# Editing a minibinder against a DUF4286 domain-containing protein

Target, a DUF4286 domain-containing protein from a Bacteroidota bacterium: MIIYNTTINVNDDIVDDFINWIKQKYIPKIIDTRLFIEVNLFEVLVEEEMGGITFSLQHSIRSIDDYNEFNEKYFQKFDKMFYDKFTNNYVTFSSILQKVEL

Starting binder, 78 residues: SIREMVLRALDAARELLAAFVADGFRIRSVTLNVGSDEGPESREEIRALAEAYYREHFPDVLASSGDEVEFEFRQSRR

The site was mainly a face of the target's β-sheet, including I3, T7, V91, F93 and L97, bordered by loops and by helical residues such as D79 and Y83. The binder's first helix lay across this face, while its first two strands paired with the target's Y90–V100 stretch. All structures and binding outcomes here were estimated computationally, and none has been measured.

Edits always refer to the binder. Each was made on the best design so far, called the parent, and compared with it.

## Round 1: E4D

E4, in the binder's first helix, only grazed target M50. Shortening it to aspartate left predicted affinity about unchanged.

D4 kept the negative charge but had no steady contact with the target, suggesting that the brush with M50 was worth little. The parent stayed.

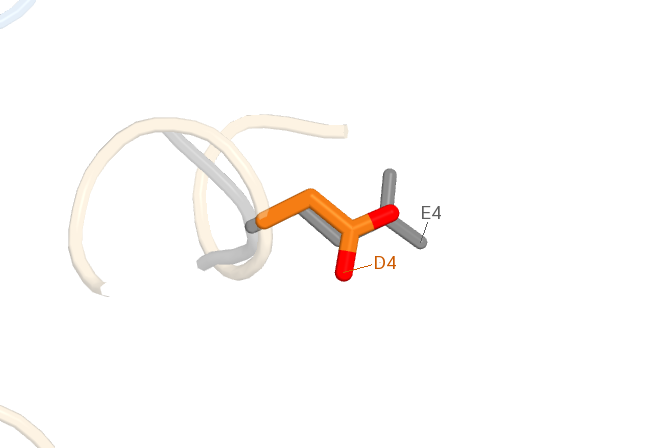
E4D, with no target residue near enough to draw; close-ups show the old side chain in gray, the new one in orange and target residues in blue. Dashes in these pictures mark polar contacts in a single prediction; a bond that most other predictions lack is treated as absent in the text.

## Round 2: R26L

R26, in the first strand, made a backbone hydrogen bond with target Q98 and rested against V100. Set against the parent, the R26L variant was about equal in predicted binding.

Leucine preserved both interactions. Neither requires a positive charge, which probably explains the tolerance. The edit was not kept.

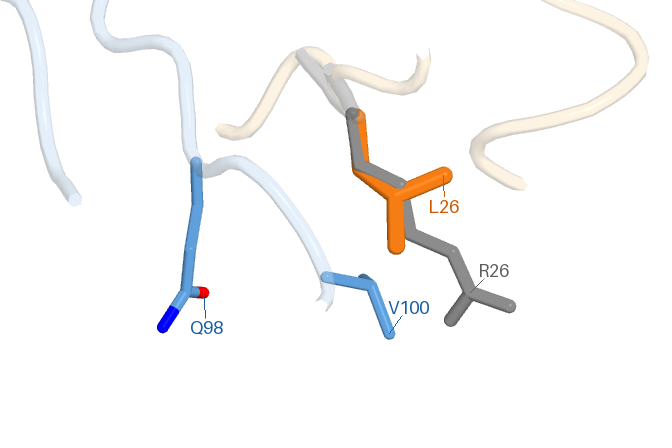
R26L with target Q98 and V100.

## Round 3: L32S

L32, in the second strand, packed against target V91 and F93. L32S rendered the binder less sticky toward the target in the model.

Serine barely reached T92 and F93. Binder N33 gained a backbone hydrogen bond to target T92, and binder F71 met F93, but these did not compensate. A small polar side chain likely left the hydrophobic patch poorly covered, and the parent kept its leucine.

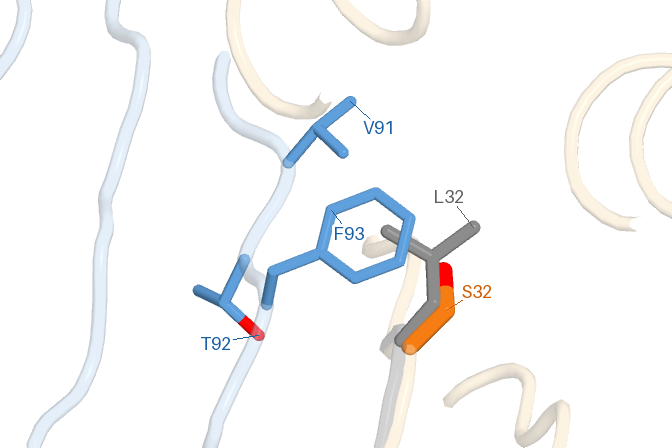
L32S with target V91, T92 and F93.

## Round 4: R78A

R78, the binder's C-terminal residue, leaned on target Y83 and sat near the like charge of K80. The prediction rated R78A roughly neutral for binding.

Alanine still touched Y83 and removed the charge pairing. Any repulsion had probably been weak, since a chain end can move and water screens exposed charges. The parent remained.

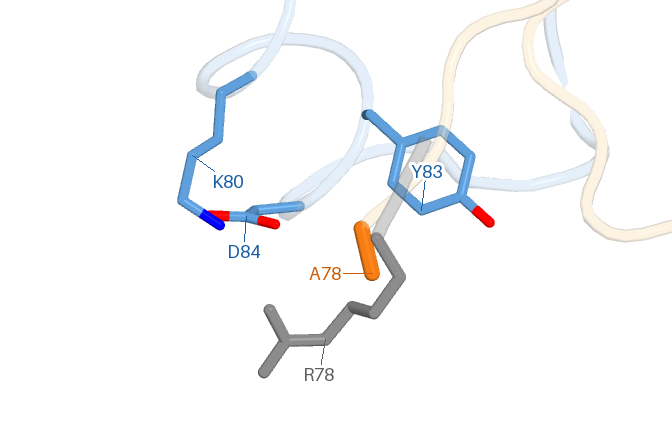
R78A with target K80, Y83 and D84.

## Round 5: D37W

D37, in the loop after the second strand, touched target T87 and hydrogen-bonded to N88 through both backbone and side chain. Carrying D37W, the modelled complex appeared less stable than the parent's.

Tryptophan hardly touched N88, and the pose shifted. Binder G35 lost its backbone bonds with target N88 and Y90, and binder L17 left F93. New hydrogen bonds from binder R8 to target G52 and T54 did not make up for this. The bulky ring probably disrupted the loop's close fit, and the edit was dropped.

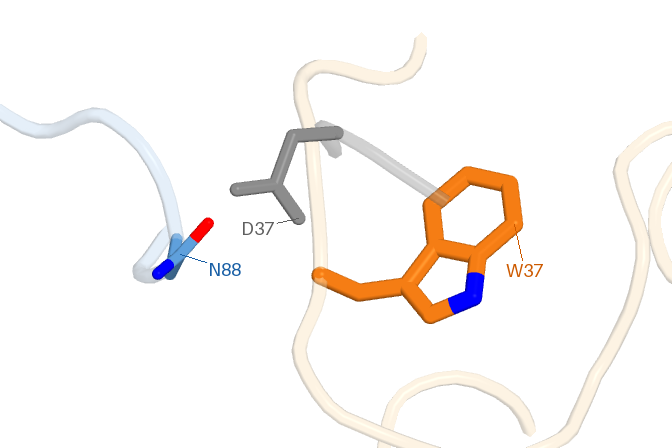
D37W with target N88, the old binder laid onto the new pose.

## Round 6: A9V

A9, in the first helix, faced the sheet and touched target V91. Against this target, A9V made for a better predicted binder.

Valine kept V91 and also reached T7, I8, N9, T92 and F93, bridging neighbouring target strands. Its additional methyl groups likely filled space that alanine had left empty, burying more surface without introducing a polar group that needed a partner. A9V became the new parent.

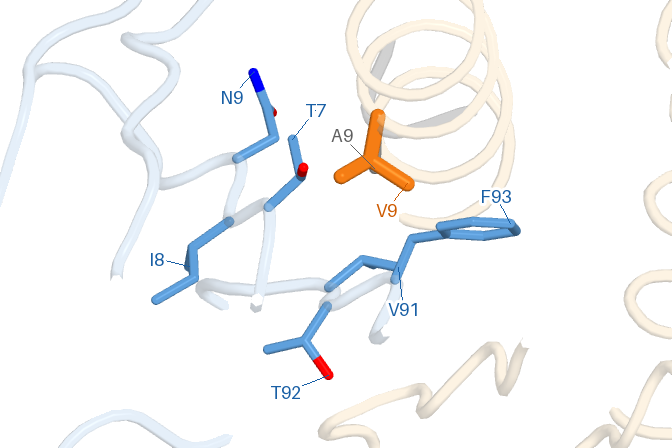
A9V with target T7, I8, N9, V91, T92 and F93.

## Round 7: S29T

S29, at the start of the second strand, paired through its backbone with target I96. S29T kept computed affinity about where it was.

Threonine retained the pairing and added a side-chain hydrogen bond to the I96 backbone. Such a bond often just replaces one made to water, which may be why no benefit showed. The A9V parent stayed.

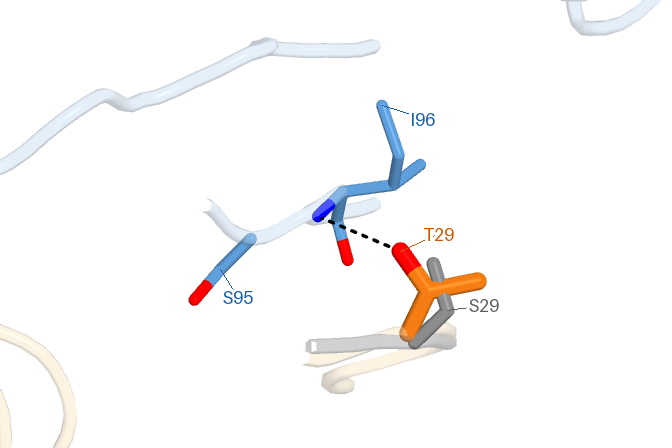
S29T with target S95 and I96.

## Round 8: S36A

S36, in the loop following the second strand, hydrogen-bonded to target N88. The S36A variant's predicted binding was hard to distinguish from the parent's.

Alanine rested against N88 instead. Binder D37 also lost its side-chain bond to N88 and its contact with T87. These side-chain interactions thus seemed dispensable, hinting that D37W had suffered more from bulk and lost backbone pairing. S36A was not carried forward.

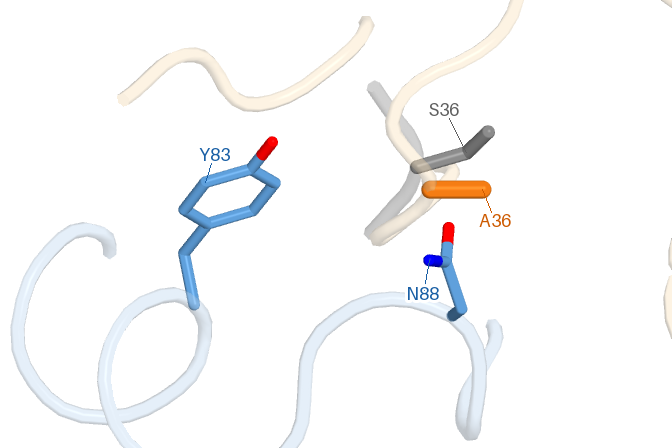
S36A with target Y83 and N88.

## Round 9: F20G

F20, late in the first helix, lay against target I3 and L97. With F20G, the binder's predicted grip on the target weakened.

Glycine scarcely contacted L97, binder A12 came off target T54, and binder D23 lost its salt bridge to K99. Removing the ring probably uncovered a hydrophobic patch, and glycine's flexibility may also have loosened the helix. F20 stayed.

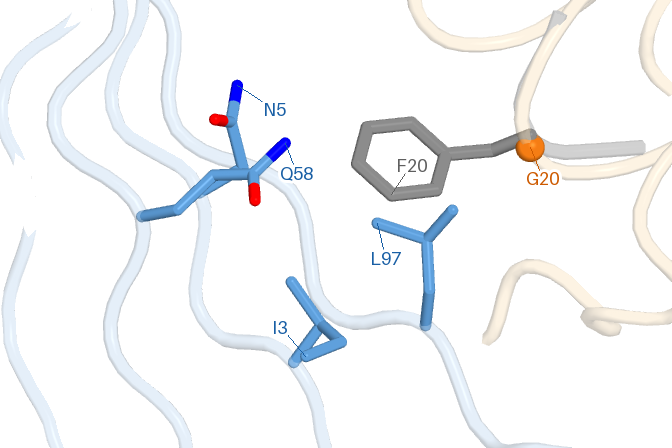
F20G with target I3, N5, Q58 and L97.

## Round 10: R28L

R28, in the loop between the first two strands, packed on target I96, paired with its backbone and hydrogen-bonded to Q98. Relative to the parent, R28L was predicted to be about neutral.

Leucine kept both I96 interactions and traded the Q98 hydrogen bond for packing. The exchange was apparently an even one, so the parent was retained.

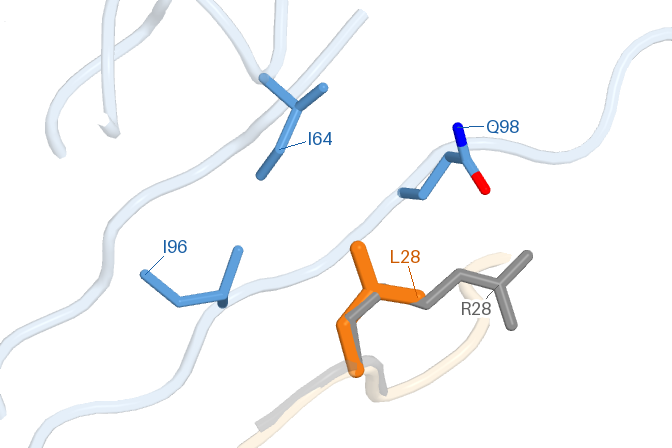
R28L with target I64, I96 and Q98.

## Round 11: V30A

V30, in the second strand, packed against target F93 and S95. With V30A, the modelled complex appeared more stable than the parent's.

Alanine kept F93 but no longer touched S95. Next door, binder S29 exchanged its backbone pairing with target I96 for a backbone hydrogen bond to S95 and a side-chain bond to the I96 backbone. The smaller residue may have let the strand settle more comfortably, though the contacts alone do not establish that. The new parent was A9V+V30A.

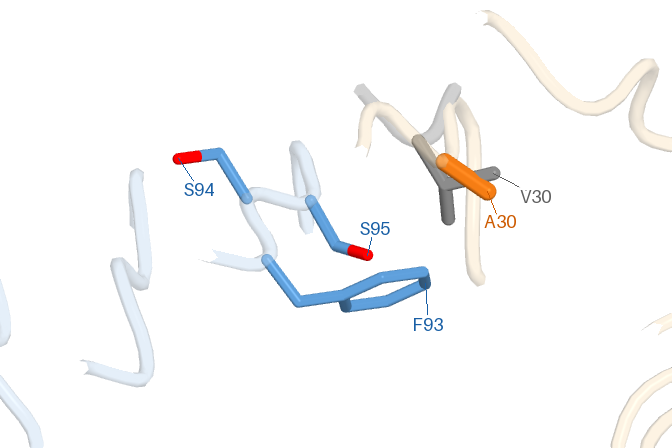
V30A with target F93, S94 and S95.

## Round 12: R74T

R74, in the third strand, lay against target F75. R74T made for an essentially unchanged binder in the prediction.

Threonine had no lasting target contact. Binder N33 also lost its hydrogen bond to target D79, and binder F71 left F93. These contacts probably contributed little, and the parent stood.

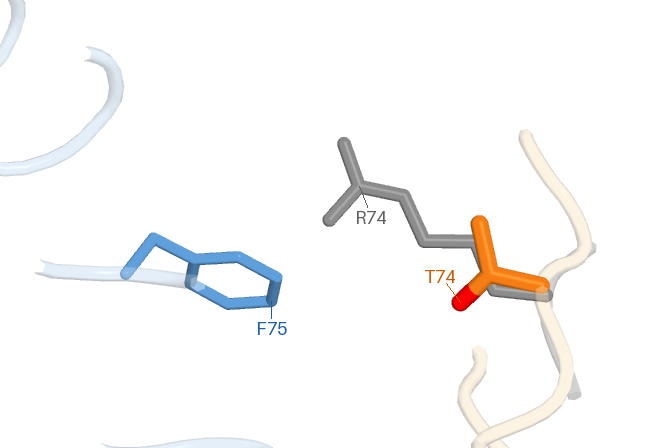
R74T with target F75.

## Round 13: F20Y

In the current parent, F20 contacted target I3, Q58 and L97. Changing it to tyrosine had little effect on predicted affinity.

The ring still covered I3 and L97, while the new hydroxyl hydrogen-bonded to target N5 and Q58. Preserving the aromatic packing was likely what mattered, with the new bonds roughly repaying the cost of taking the hydroxyl out of water. The parent kept phenylalanine.

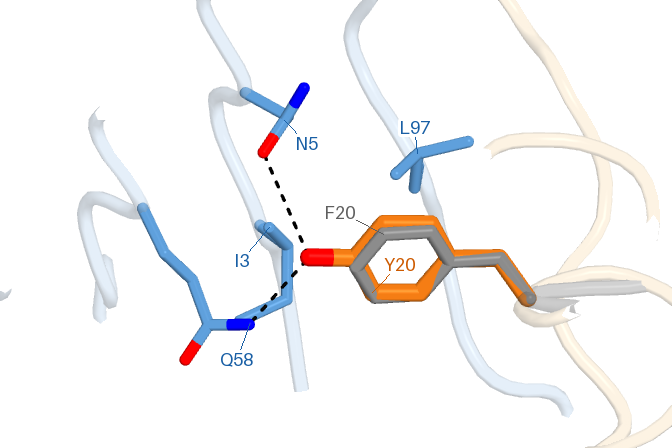
F20Y with target I3, N5, Q58 and L97.

## Round 14: F20P

The same F20, resting on target I3, Q58 and L97, was changed to proline. Compared with the parent, the F20P variant was predicted to bind more weakly.

Proline held on to L97 alone, and it lacks the backbone NH that a helix uses for hydrogen bonding. Together, glycine, tyrosine and proline suggested a need for a large, helix-compatible side chain here, although lost packing and helix disruption could not be separated. The edit was discarded.

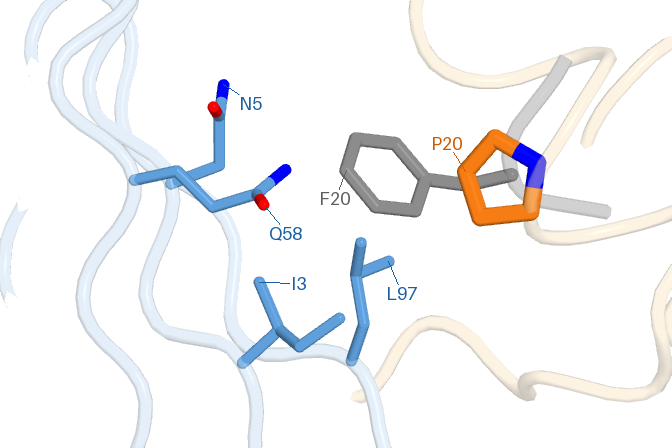
F20P with target I3, N5, Q58 and L97.

## Round 15: S29T

With V30A present, S29 bonded to target S95 through its backbone and to the I96 backbone through its hydroxyl. On this parent, S29T left the modelled binder no more or less sticky.

Threonine preserved both bonds and added packing on I96. As in round 7, the extra methyl seemed to fit without contributing much. Serine stayed.

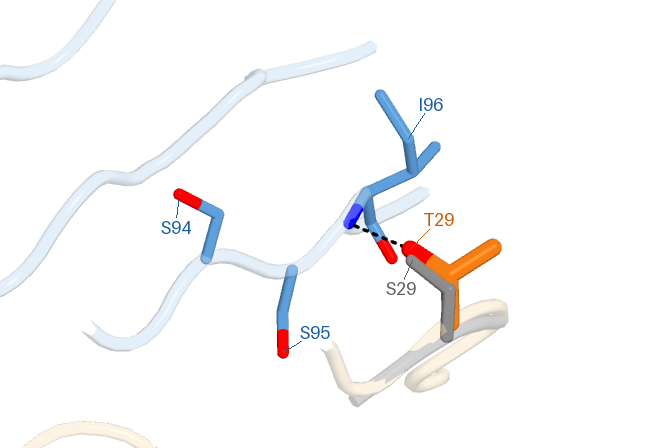
S29T with target S94, S95 and I96.

## Round 16: R28L

R28 still packed and paired with target I96 and hydrogen-bonded to Q98. On the A9V+V30A parent, R28L was computed to be roughly neutral for binding.

Leucine again kept the backbone bond and packed against I96 and Q98. The repeat suggested that arginine's charged tip was dispensable on either parent. The edit was not adopted.

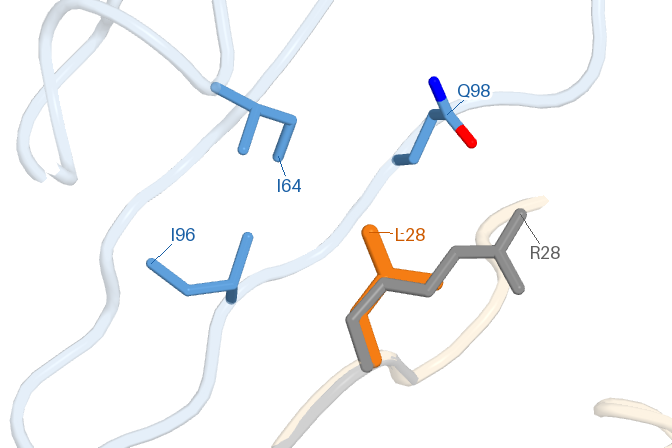
R28L with target I64, I96 and Q98.

## The best design and what the target wants

The best design was A9V+V30A, whose predicted binding was far better than the starting binder's, with a confidently modelled interface.

Final binder: SIREMVLRVLDAARELLAAFVADGFRIRSATLNVGSDEGPESREEIRALAEAYYREHFPDVLASSGDEVEFEFRQSRR

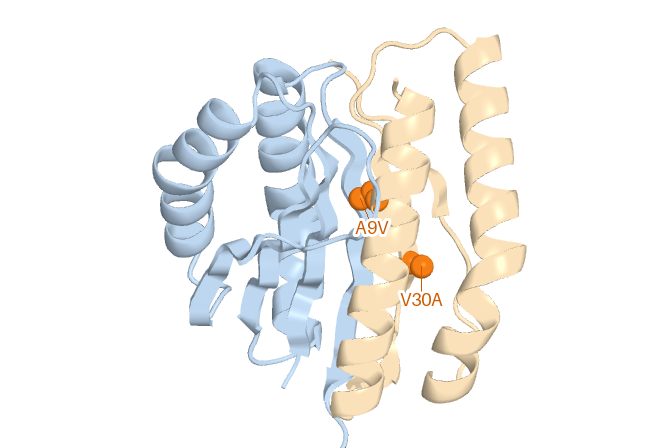
The whole final complex, with the target in pale blue, the binder in pale orange and the side chains that differ from the start as orange spheres.

The predictions favored close hydrophobic packing on the target's sheet, with each side chain sized to its space. Around target V91 and F93, that meant valine over alanine at binder position 9 and leucine over serine at 32, but alanine over valine at 30. Over target I3 and L97, position 20 did best with an aromatic ring, either phenylalanine or tyrosine.

Backbone hydrogen bonds along target N88–V100 framed this packing, and binder M5 and F25 made broad contacts, though neither was edited. Positions 4, 26, 28, 29, 36, 74 and 78 tolerated the substitutions tried, and extra side-chain hydrogen bonds alone brought no clear predicted gain.

The models argued for keeping that backbone pairing intact and avoiding a small polar residue at 32, glycine or proline at 20, and a bulky ring at 37 beside target N88.